Biochemist: The target is a GLPGLI family protein from Sphingobacterium.

Target sequence: MKLKHIFLLFILIFIMKVKSNAQEVAGHAHYAVLRSTDSINNGPEGLWVLNAYPFVPKMAAMMRFKLEFTTTKSMFNRVKTIELEKVSNEDIKITEGLVGYKDTSWHDASYFYSFDRDIRKGMDKKGLILKTHNNFDWKISEETKKIGEFTCYKAKGDKVISYREGGEYKIRKTPVIAWFCPEIPIPFGPVFARDLPGLIFEFQYDGIVYGLTDINLTGKADIAPLPDKEILTKEQWRERLYKLAKELNVPYQ

Starting minibinder: MIIILYDDEEKILEGVKILKKVQFINANGEIIKLVVLEYEGKKYRVLSFLDSENGIYRSFMTEIKDA

Structure prediction before any mutation:
């Protein structure tokens, strides 16, 4: 009963803030990232990889990311920092990959858009944009913490992952944890995080933690348009690969 | 023979000996694969990020030198 009352009050507070503020909420935030090295968050395969690249946790901590946002759109990308200007591009790309960052990504009201440069030989080398509709099945709890001056609430969910292995499509779920701030009525966050009733200040999965470092509610967002690239769902991309394999008389495994 | 994709270029390595490999799948649906191999008398690490549709995002090859 108290959890239900707090949840209802939380929803009412969020609704009231939206009603009392007719202005578009927009601006930007910066995030830092941490890569855990403990055995619980990584398992033996993850630890083997991190031990092979011992610079990664320190280099990840030097990275900074920017989220540009409105109530209906966002854009997320790594920003250059002085600490990384003299670091090799190879080490930067390894570290990005090990903190789950590929390239610039976007949200709109319905979809997450990620730039995918995975180019099979004999196919278009321009890259493409994958659009996905993620469902995290969020469970919001009564647990709170302060991040700066803001009160944030904990939510737990799952990232559904589909992948192909041994010629078959497989599905797994990866647990995710978010801390979101209802005072900022933005349903977005870092990387693929979305669909909570407040800006996601902290997002963690796979031993990776993205955390907000600063926020500016300027009333404007500088969101670049999607690149002029082909946009496909994951299902449309799979169908294209299947057709290509048949046309080339190659097994689709 | 091992084919390694590196910065969108194919590199073909022949006569390699695989010493160890591990892999796991991350929350983005990428397969992260690390191979330790011997090639022309030297040891190398090859880290690859593979998308779930068997595409290759990037591989990084680094010589392992004795201390």
């Amino acid at each position: 009963m108290k959890l239900k009352h707090i949840f209802l009050l939380f929803i009412l507070i969020f609704i009231m803030k939206v009603k009392s503020n007719a202005q578009e909420v927009a601006g930007h935030a910066h995030y830092a990232v941490l890569r855990s090295t403990d055995s619980i968050n990584n398992g033996p395969e993850g630890l083997w990889v991190l031990n092979a690249y011992p610079f990664v946790p320190k280099m990840a901590a030097m990275m900074r990311f920017k989220l540009e946002f409105t109530t209906t759109k966002s854009m997320f990308n790594r920003v250059k920092t002085i600490e990384l200007e003299k670091v090799s591009n190879e080490d930067i790309k390894i570290t990005e990959g090990l903190v789950g960052y590929k390239d610039t990504s976007w949200h709109d009201a319905s979809y997450f858009y990620s730039f995918d440069r995975d180019i099979r030989k004999g196919m278009d080398k321009k890259g493409l944009i994958l659009k996905t509709h993620n469902n995290f099945d969020w469970k919001i709890s009564e647990e709170t913490k302060k991040i700066g001056e803001f009160t944030c609430y904990k939510a737990k969910g799952d990232k559904v992952i589909s992948y192909r292995e041994g010629g078959e499509y497989k599905i797994r779920k990866t647990p995710v944890i978010a801390w979101f701030c209802p005072e900022i009525p933005i349903p977005f966050g870092p990387v693929f995080a979305r669909d909570l009733p407040g800006l996601i200040f902290e997002f963690q999965y796979d031993g990776i933690v993205y955390g907000l470092t600063d926020i500016n509610l300027t009333g404007k967002a500088d969101i670049a348009p999607l690149p002029d690239k082909e946009i496909l769902t994951k299902e449309q991309w799979r169908e294209r690969l299947y057709k290509l394999a048949k046309e080339l008389n190659v097994p689709y495994q | 023979m091992i084919i390694i994709l590196y910065d969108d270029e194919e590199k073909i390595l022949e006569g390699v000996k695989i010493l160890k490999k591990v892999q796991f799948i991350n929350a983005n649906g990428e397969i992260i694969k690390l191979v330790v191999l011997e090639y022309e008398g030297k040891k190398y690490r090859v880290l690859s990020f593979l998308d779930s549709e068997n595409g290759i995002y990037r591989s990084f090859m680094t010589e392992i030198k004795d201390a």

Structural biologist: All structures and outcomes here are computed, not measured.

Biochemist: True or false: mutating binder Leu47 to Glu would improve on the starting design.

Structural biologist: False, predicted binding is far worse. Leu47 sits on a strand against target Tyr53 and Ile94, and with Glu no reliable complex emerges. Burying a charge on that hydrophobic patch is probably too costly.

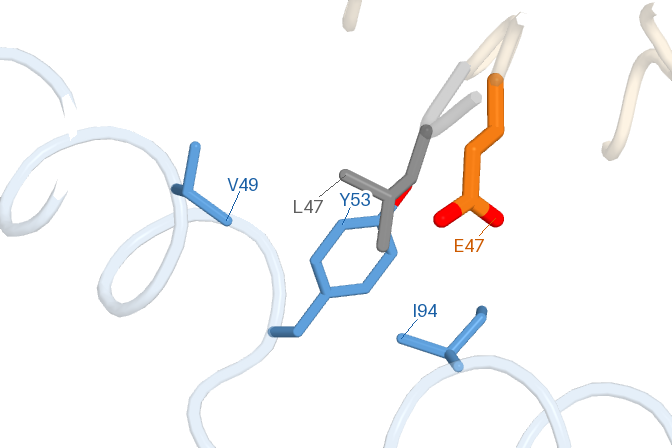
Binder Leu47 to Glu, with the old side chain gray, the new one orange, and target Val49, Tyr53 and Ile94 blue. Dashes in these pictures mark polar contacts in a single prediction; the text counts only contacts that most of the models share.

Biochemist: Better, worse or tie: binder Asp51 to Phe with Gly55 to His?

Structural biologist: A predicted tie, so neither is kept. Both positions previously made little contact; now Phe51 meets target Trp237 and His55 meets target Leu241. Losses elsewhere, including binder Glu53's salt bridge to target Arg238, may cancel the gain.

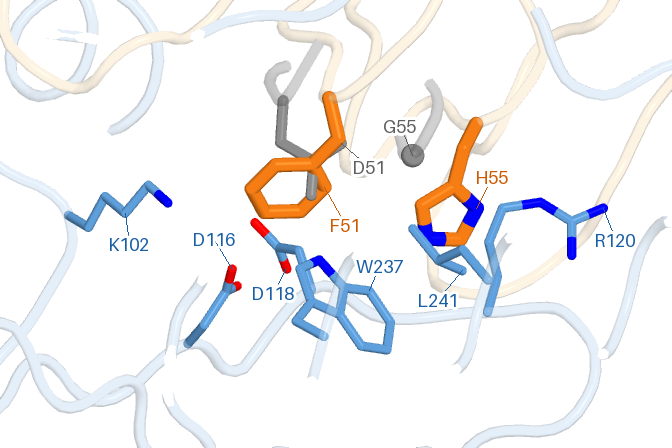
Binder Asp51 to Phe and Gly55 to His, with target Arg120, Trp237 and Leu241.

Biochemist: Is binding lost with binder Lys20 to Met plus Leu47 to Arg?

Structural biologist: Yes, predicted binding falls sharply, leaving no trustworthy arrangement. Lys20 originally rests on target Trp48, and Leu47 on the hydrophobic patch. I suspect the charge at 47, but this step cannot separate the mutations.

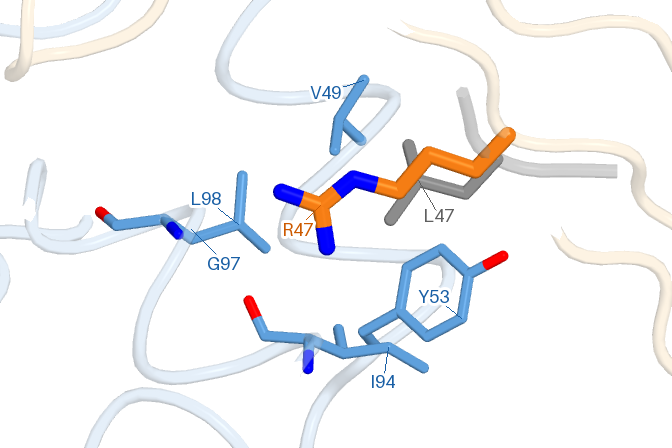
Binder Leu47 to Arg, overlaid on the earlier pose, with target Tyr53 and Ile94.

Biochemist: What is your verdict on binder Ile25 to Trp?

Structural biologist: Neutral; modelled binding is flat. This strand residue touches target Tyr163, and the larger ring also reaches target Ile161 and Arg172. The extra contact brings no evident benefit, so Ile stays.

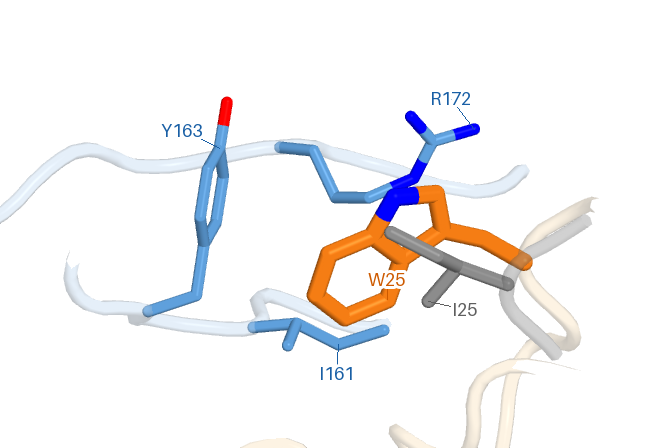
Binder Ile25 to Trp, with target Ile161, Tyr163 and Arg172.

Biochemist: True or false: binder Ser52 to Ala would beat the starting design.

Structural biologist: False, they are predicted to tie. The loop serine only grazes target Ser162, Tyr163 and Arg164. Alanine settles against that tyrosine, apparently too small a gain to matter.

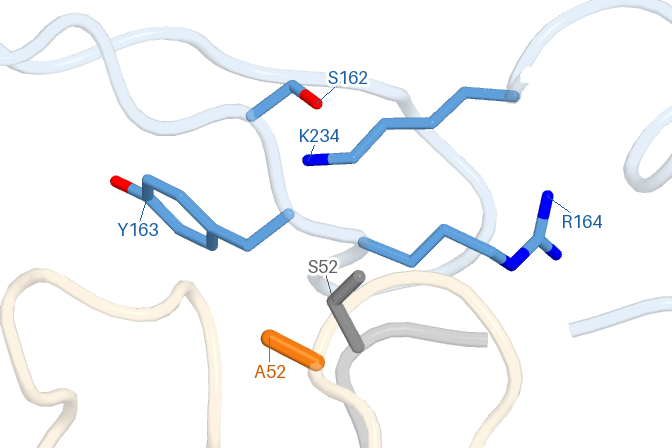
Binder Ser52 to Ala, with target Ser162, Tyr163 and Arg164.

Biochemist: How would you tag binder Ile25 to Pro with Glu40 to Lys: better, worse or tie?

Structural biologist: Better in the prediction, and both carry forward. Pro25 keeps target Tyr163, adds target Ile161 and Arg172, and forms a backbone hydrogen bond to that arginine. Proline's rigidity may hold the strand in a suitable shape. Loop position 40 has no lasting contact before or after, so Pro25 is the likelier cause, though it is not isolated.

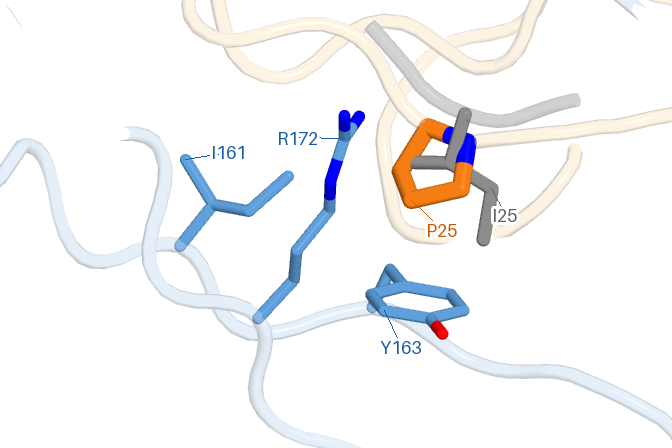
Binder Ile25 to Pro, with target Ile161, Tyr163 and Arg172.

Biochemist: Does binding suffer with binder Ile32 to Arg plus Tyr57 to Phe?

Structural biologist: Yes, it is predicted to fall far below the best design so far. Ile32 only brushes target Val49 and Leu98. Arg32 hydrogen-bonds to target Gly97's backbone but approaches target Arg35, which may repel it. Meanwhile, Phe57 leaves target Arg117 for Ile119 and Leu241. Either mutation could contribute.

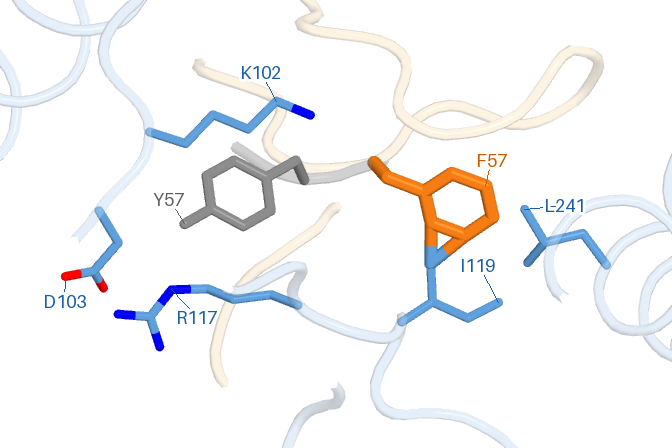
Binder Tyr57 to Phe, with target Arg117, Ile119 and Leu241.

Biochemist: How do you judge binder Leu5 to Asp with Pro25 to Ser?

Structural biologist: Neutral; expected binding is level, and neither is kept. Position 5 trades packing on target Ile119 for a salt bridge to target Arg120. Ser25 loses proline's packing but hydrogen-bonds to target Arg172. The binder also shifts, obscuring the separate effects.

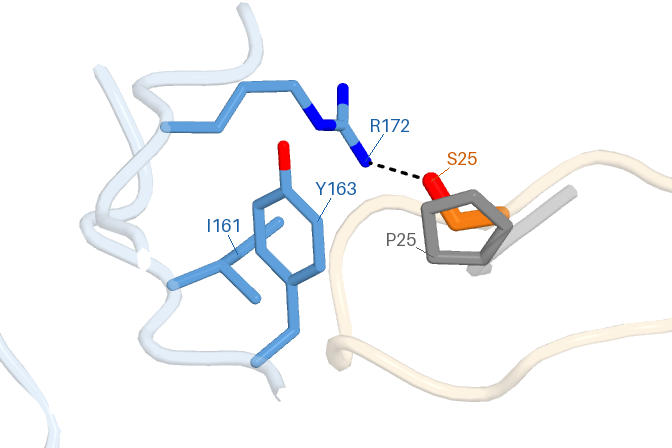
Binder Pro25 to Ser, with target Ile161, Tyr163 and Arg172.

Biochemist: True or false: binder Asn26 to Arg would outperform the best design so far.

Structural biologist: True, predicted binding improves, and Arg26 is kept. Asparagine hardly reaches target Ile161 and Asp206. Arginine extends from the strand to lie against target Leu98 and Asp206 and hydrogen-bond to the backbone of target Gly97 and Leu98. Its reach and hydrogen-bond donors seem to outweigh the nearby positive charge of target Arg35.

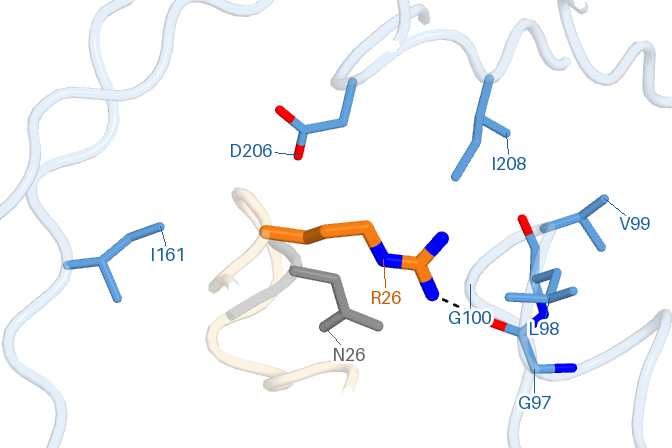
Binder Asn26 to Arg, with target Gly97, Leu98 and Asp206.

Biochemist: Better, worse or tie for binder Tyr57 to Phe alone?

Structural biologist: A computed tie, so Tyr stays. Phe retains target Lys102, Asp116 and Arg117, including the backbone hydrogen bond, and adds target Phe115. The hydroxyl looks dispensable. That casts suspicion on binder Arg32 in the earlier pair, although the background has since changed.

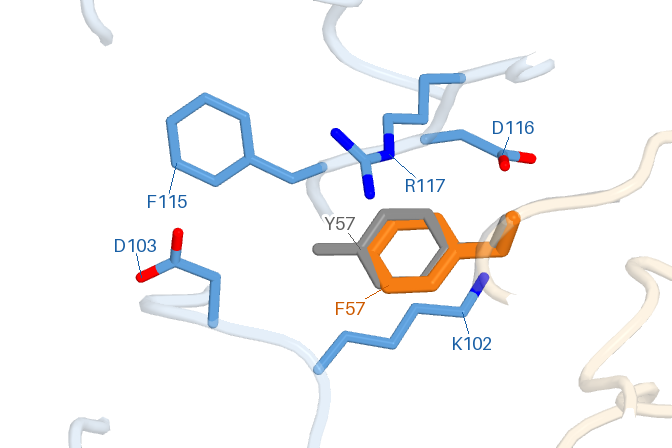
Binder Tyr57 to Phe, with target Lys102, Phe115, Asp116 and Arg117.

Biochemist: Is binding lost with binder Val36 to Leu plus Tyr57 to Glu?

Structural biologist: Yes, modelled binding declines. Position 36 touches target Trp48 either way, whereas Glu57 gives up tyrosine's contacts with target Lys102, Asp116 and Arg117. Losing the ring is the likelier cause, though this step changes both.

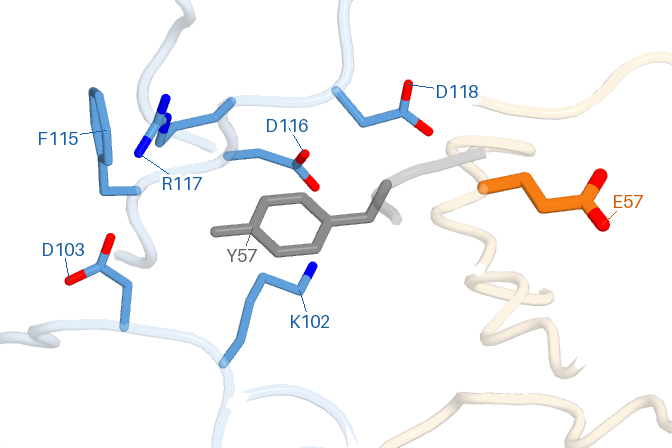
Binder Tyr57 to Glu, with target Lys102, Asp116 and Arg117.

Biochemist: Your verdict on binder Lys20 to Arg?

Structural biologist: Neutral; predicted binding holds steady, and Lys stays. Both long, positive side chains lie against target Trp48, and its aromatic ring plausibly suits either.

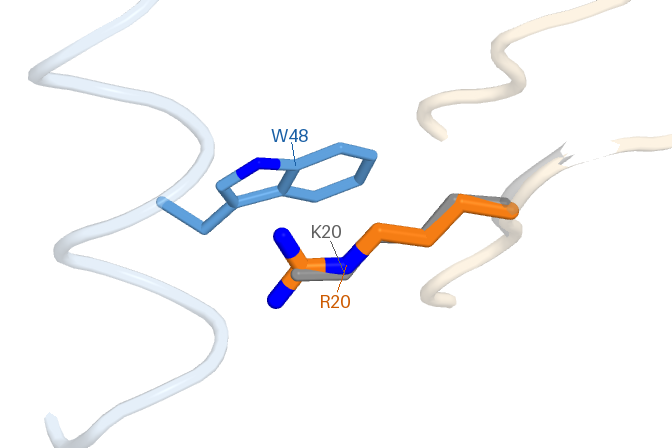
Binder Lys20 to Arg, with target Trp48.

Biochemist: True or false: binder Arg45 to Lys would improve binding.

Structural biologist: False, a tie is expected, so Arg stays. Arginine rests against target Ala52 and Tyr53. Lysine keeps the tyrosine contact and hydrogen-bonds to the alanine's backbone, apparently an even trade.

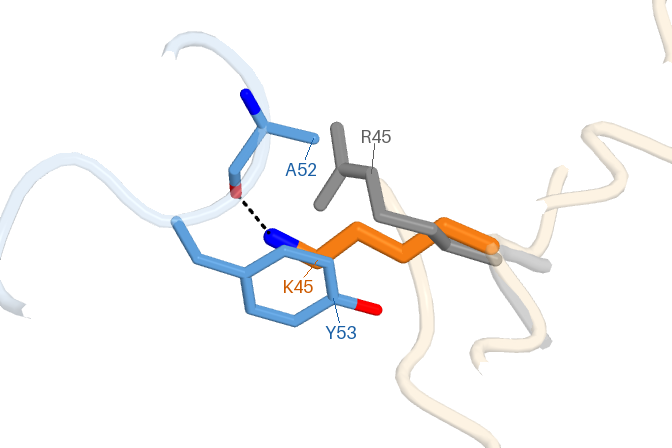
Binder Arg45 to Lys, with target Ala52 and Tyr53.

Biochemist: Which tag fits binder Leu47 to Trp: better, worse or tie?

Structural biologist: Worse, by a large predicted margin. Leucine fits against target Tyr53 and Ile94, but with tryptophan the binder cannot be placed reliably. The double ring is probably too bulky there.

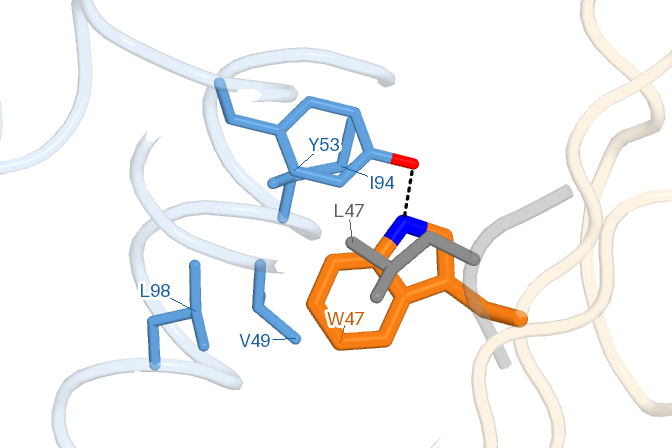
Binder Leu47 to Trp, with target Val49, Tyr53, Ile94 and Leu98.

Biochemist: Does binder Asp51 to Asn cost any binding?

Structural biologist: No, predicted binding is preserved, though without a gain Asp stays. Asn replaces a like-charge encounter with target Asp116 by a hydrogen bond, and bonds to target Arg117's backbone. Losing the bond to target Trp237, and binder Glu53's salt bridge to target Lys234, may offset that.

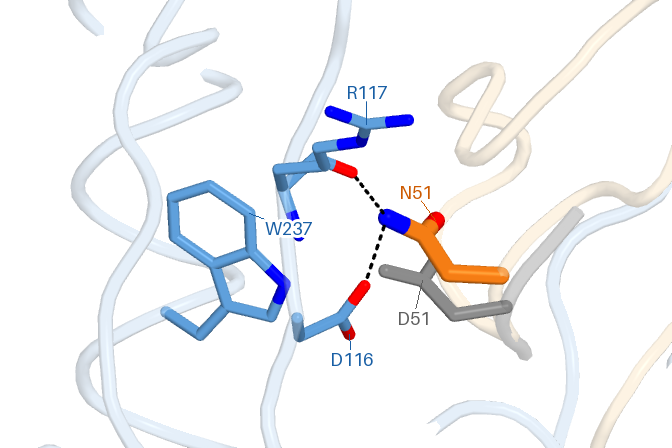
Binder Asp51 to Asn, with target Asp116, Arg117 and Trp237.

Biochemist: What verdict would you give binder Asn28 to Ser?

Structural biologist: Neutral; computed binding hardly moves, and Asn stays. The shorter loop residue keeps target Phe192 but loses target Tyr205, suggesting that this contact adds little.

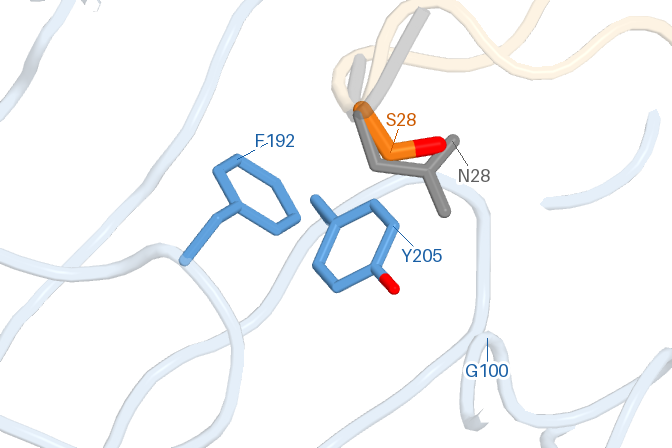
Binder Asn28 to Ser, with target Phe192 and Tyr205.

Biochemist: True or false: binder Leu47 to Phe would beat the best design so far.

Structural biologist: False, it is predicted to bind less well. Phe keeps target Tyr53 and Ile94 and adds target Val49 and Leu98. However, binder Arg26 loses its hydrogen bond to that leucine, binder Phe49 loses its packing there, and binder Ile32 leaves the valine. The ring may crowd out its neighbours.

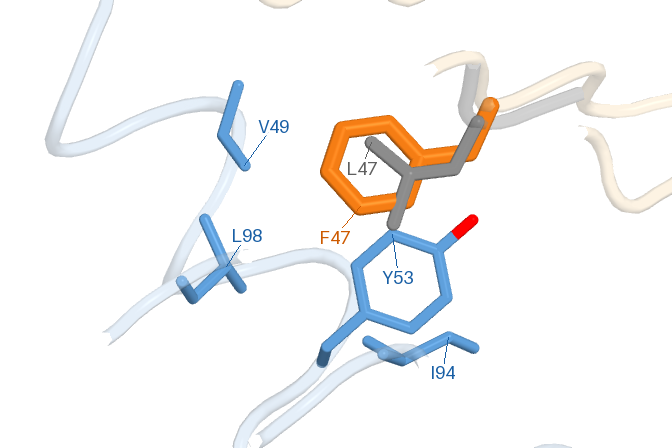
Binder Leu47 to Phe, with target Val49, Tyr53, Ile94 and Leu98.

Biochemist: Which design comes out best overall?

Structural biologist: The one carrying Ile25 to Pro, Asn26 to Arg and Glu40 to Lys. It is predicted to bind better than the start, with a confidently modelled interface.

Final sequence: MIIILYDDEEKILEGVKILKKVQFPRANGEIIKLVVLEYKGKKYRVLSFLDSENGIYRSFMTEIKDA

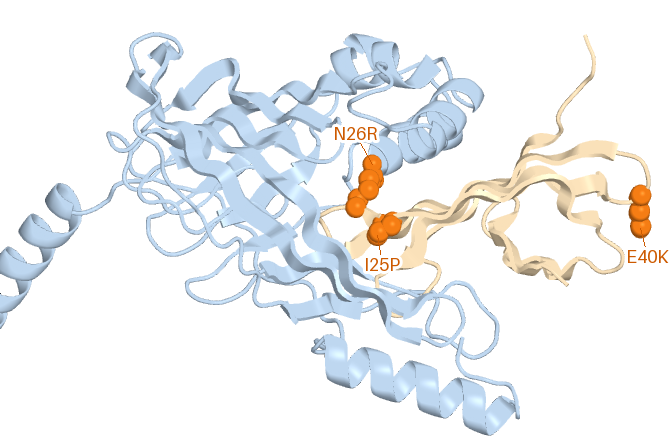
The final complex, with the target pale blue, the binder pale orange and side chains that differ from the start as orange spheres.

Biochemist: So what does this target want from a binder?

Structural biologist: The predictions favor a hydrophobic strand face against the target's helices, with binder Phe24, Leu34, Leu47, Phe49 and Phe60. Of these, only position 47 is varied, and leucine beats every replacement. They also favor arginine at binder position 26, reaching the backbone of target Gly97 and Leu98. Proline at 25 probably helps beside target Tyr163 and Arg172, although serine ties in a paired mutation.

Binder position 57 appears to want an aromatic ring, while 20 and 45 accept Lys or Arg. The predictions argue against charge or aromatic bulk at 47 and, less certainly, Arg at 32 or Glu at 57. Added contacts alone are a poor guide, especially when neighbouring residues lose theirs.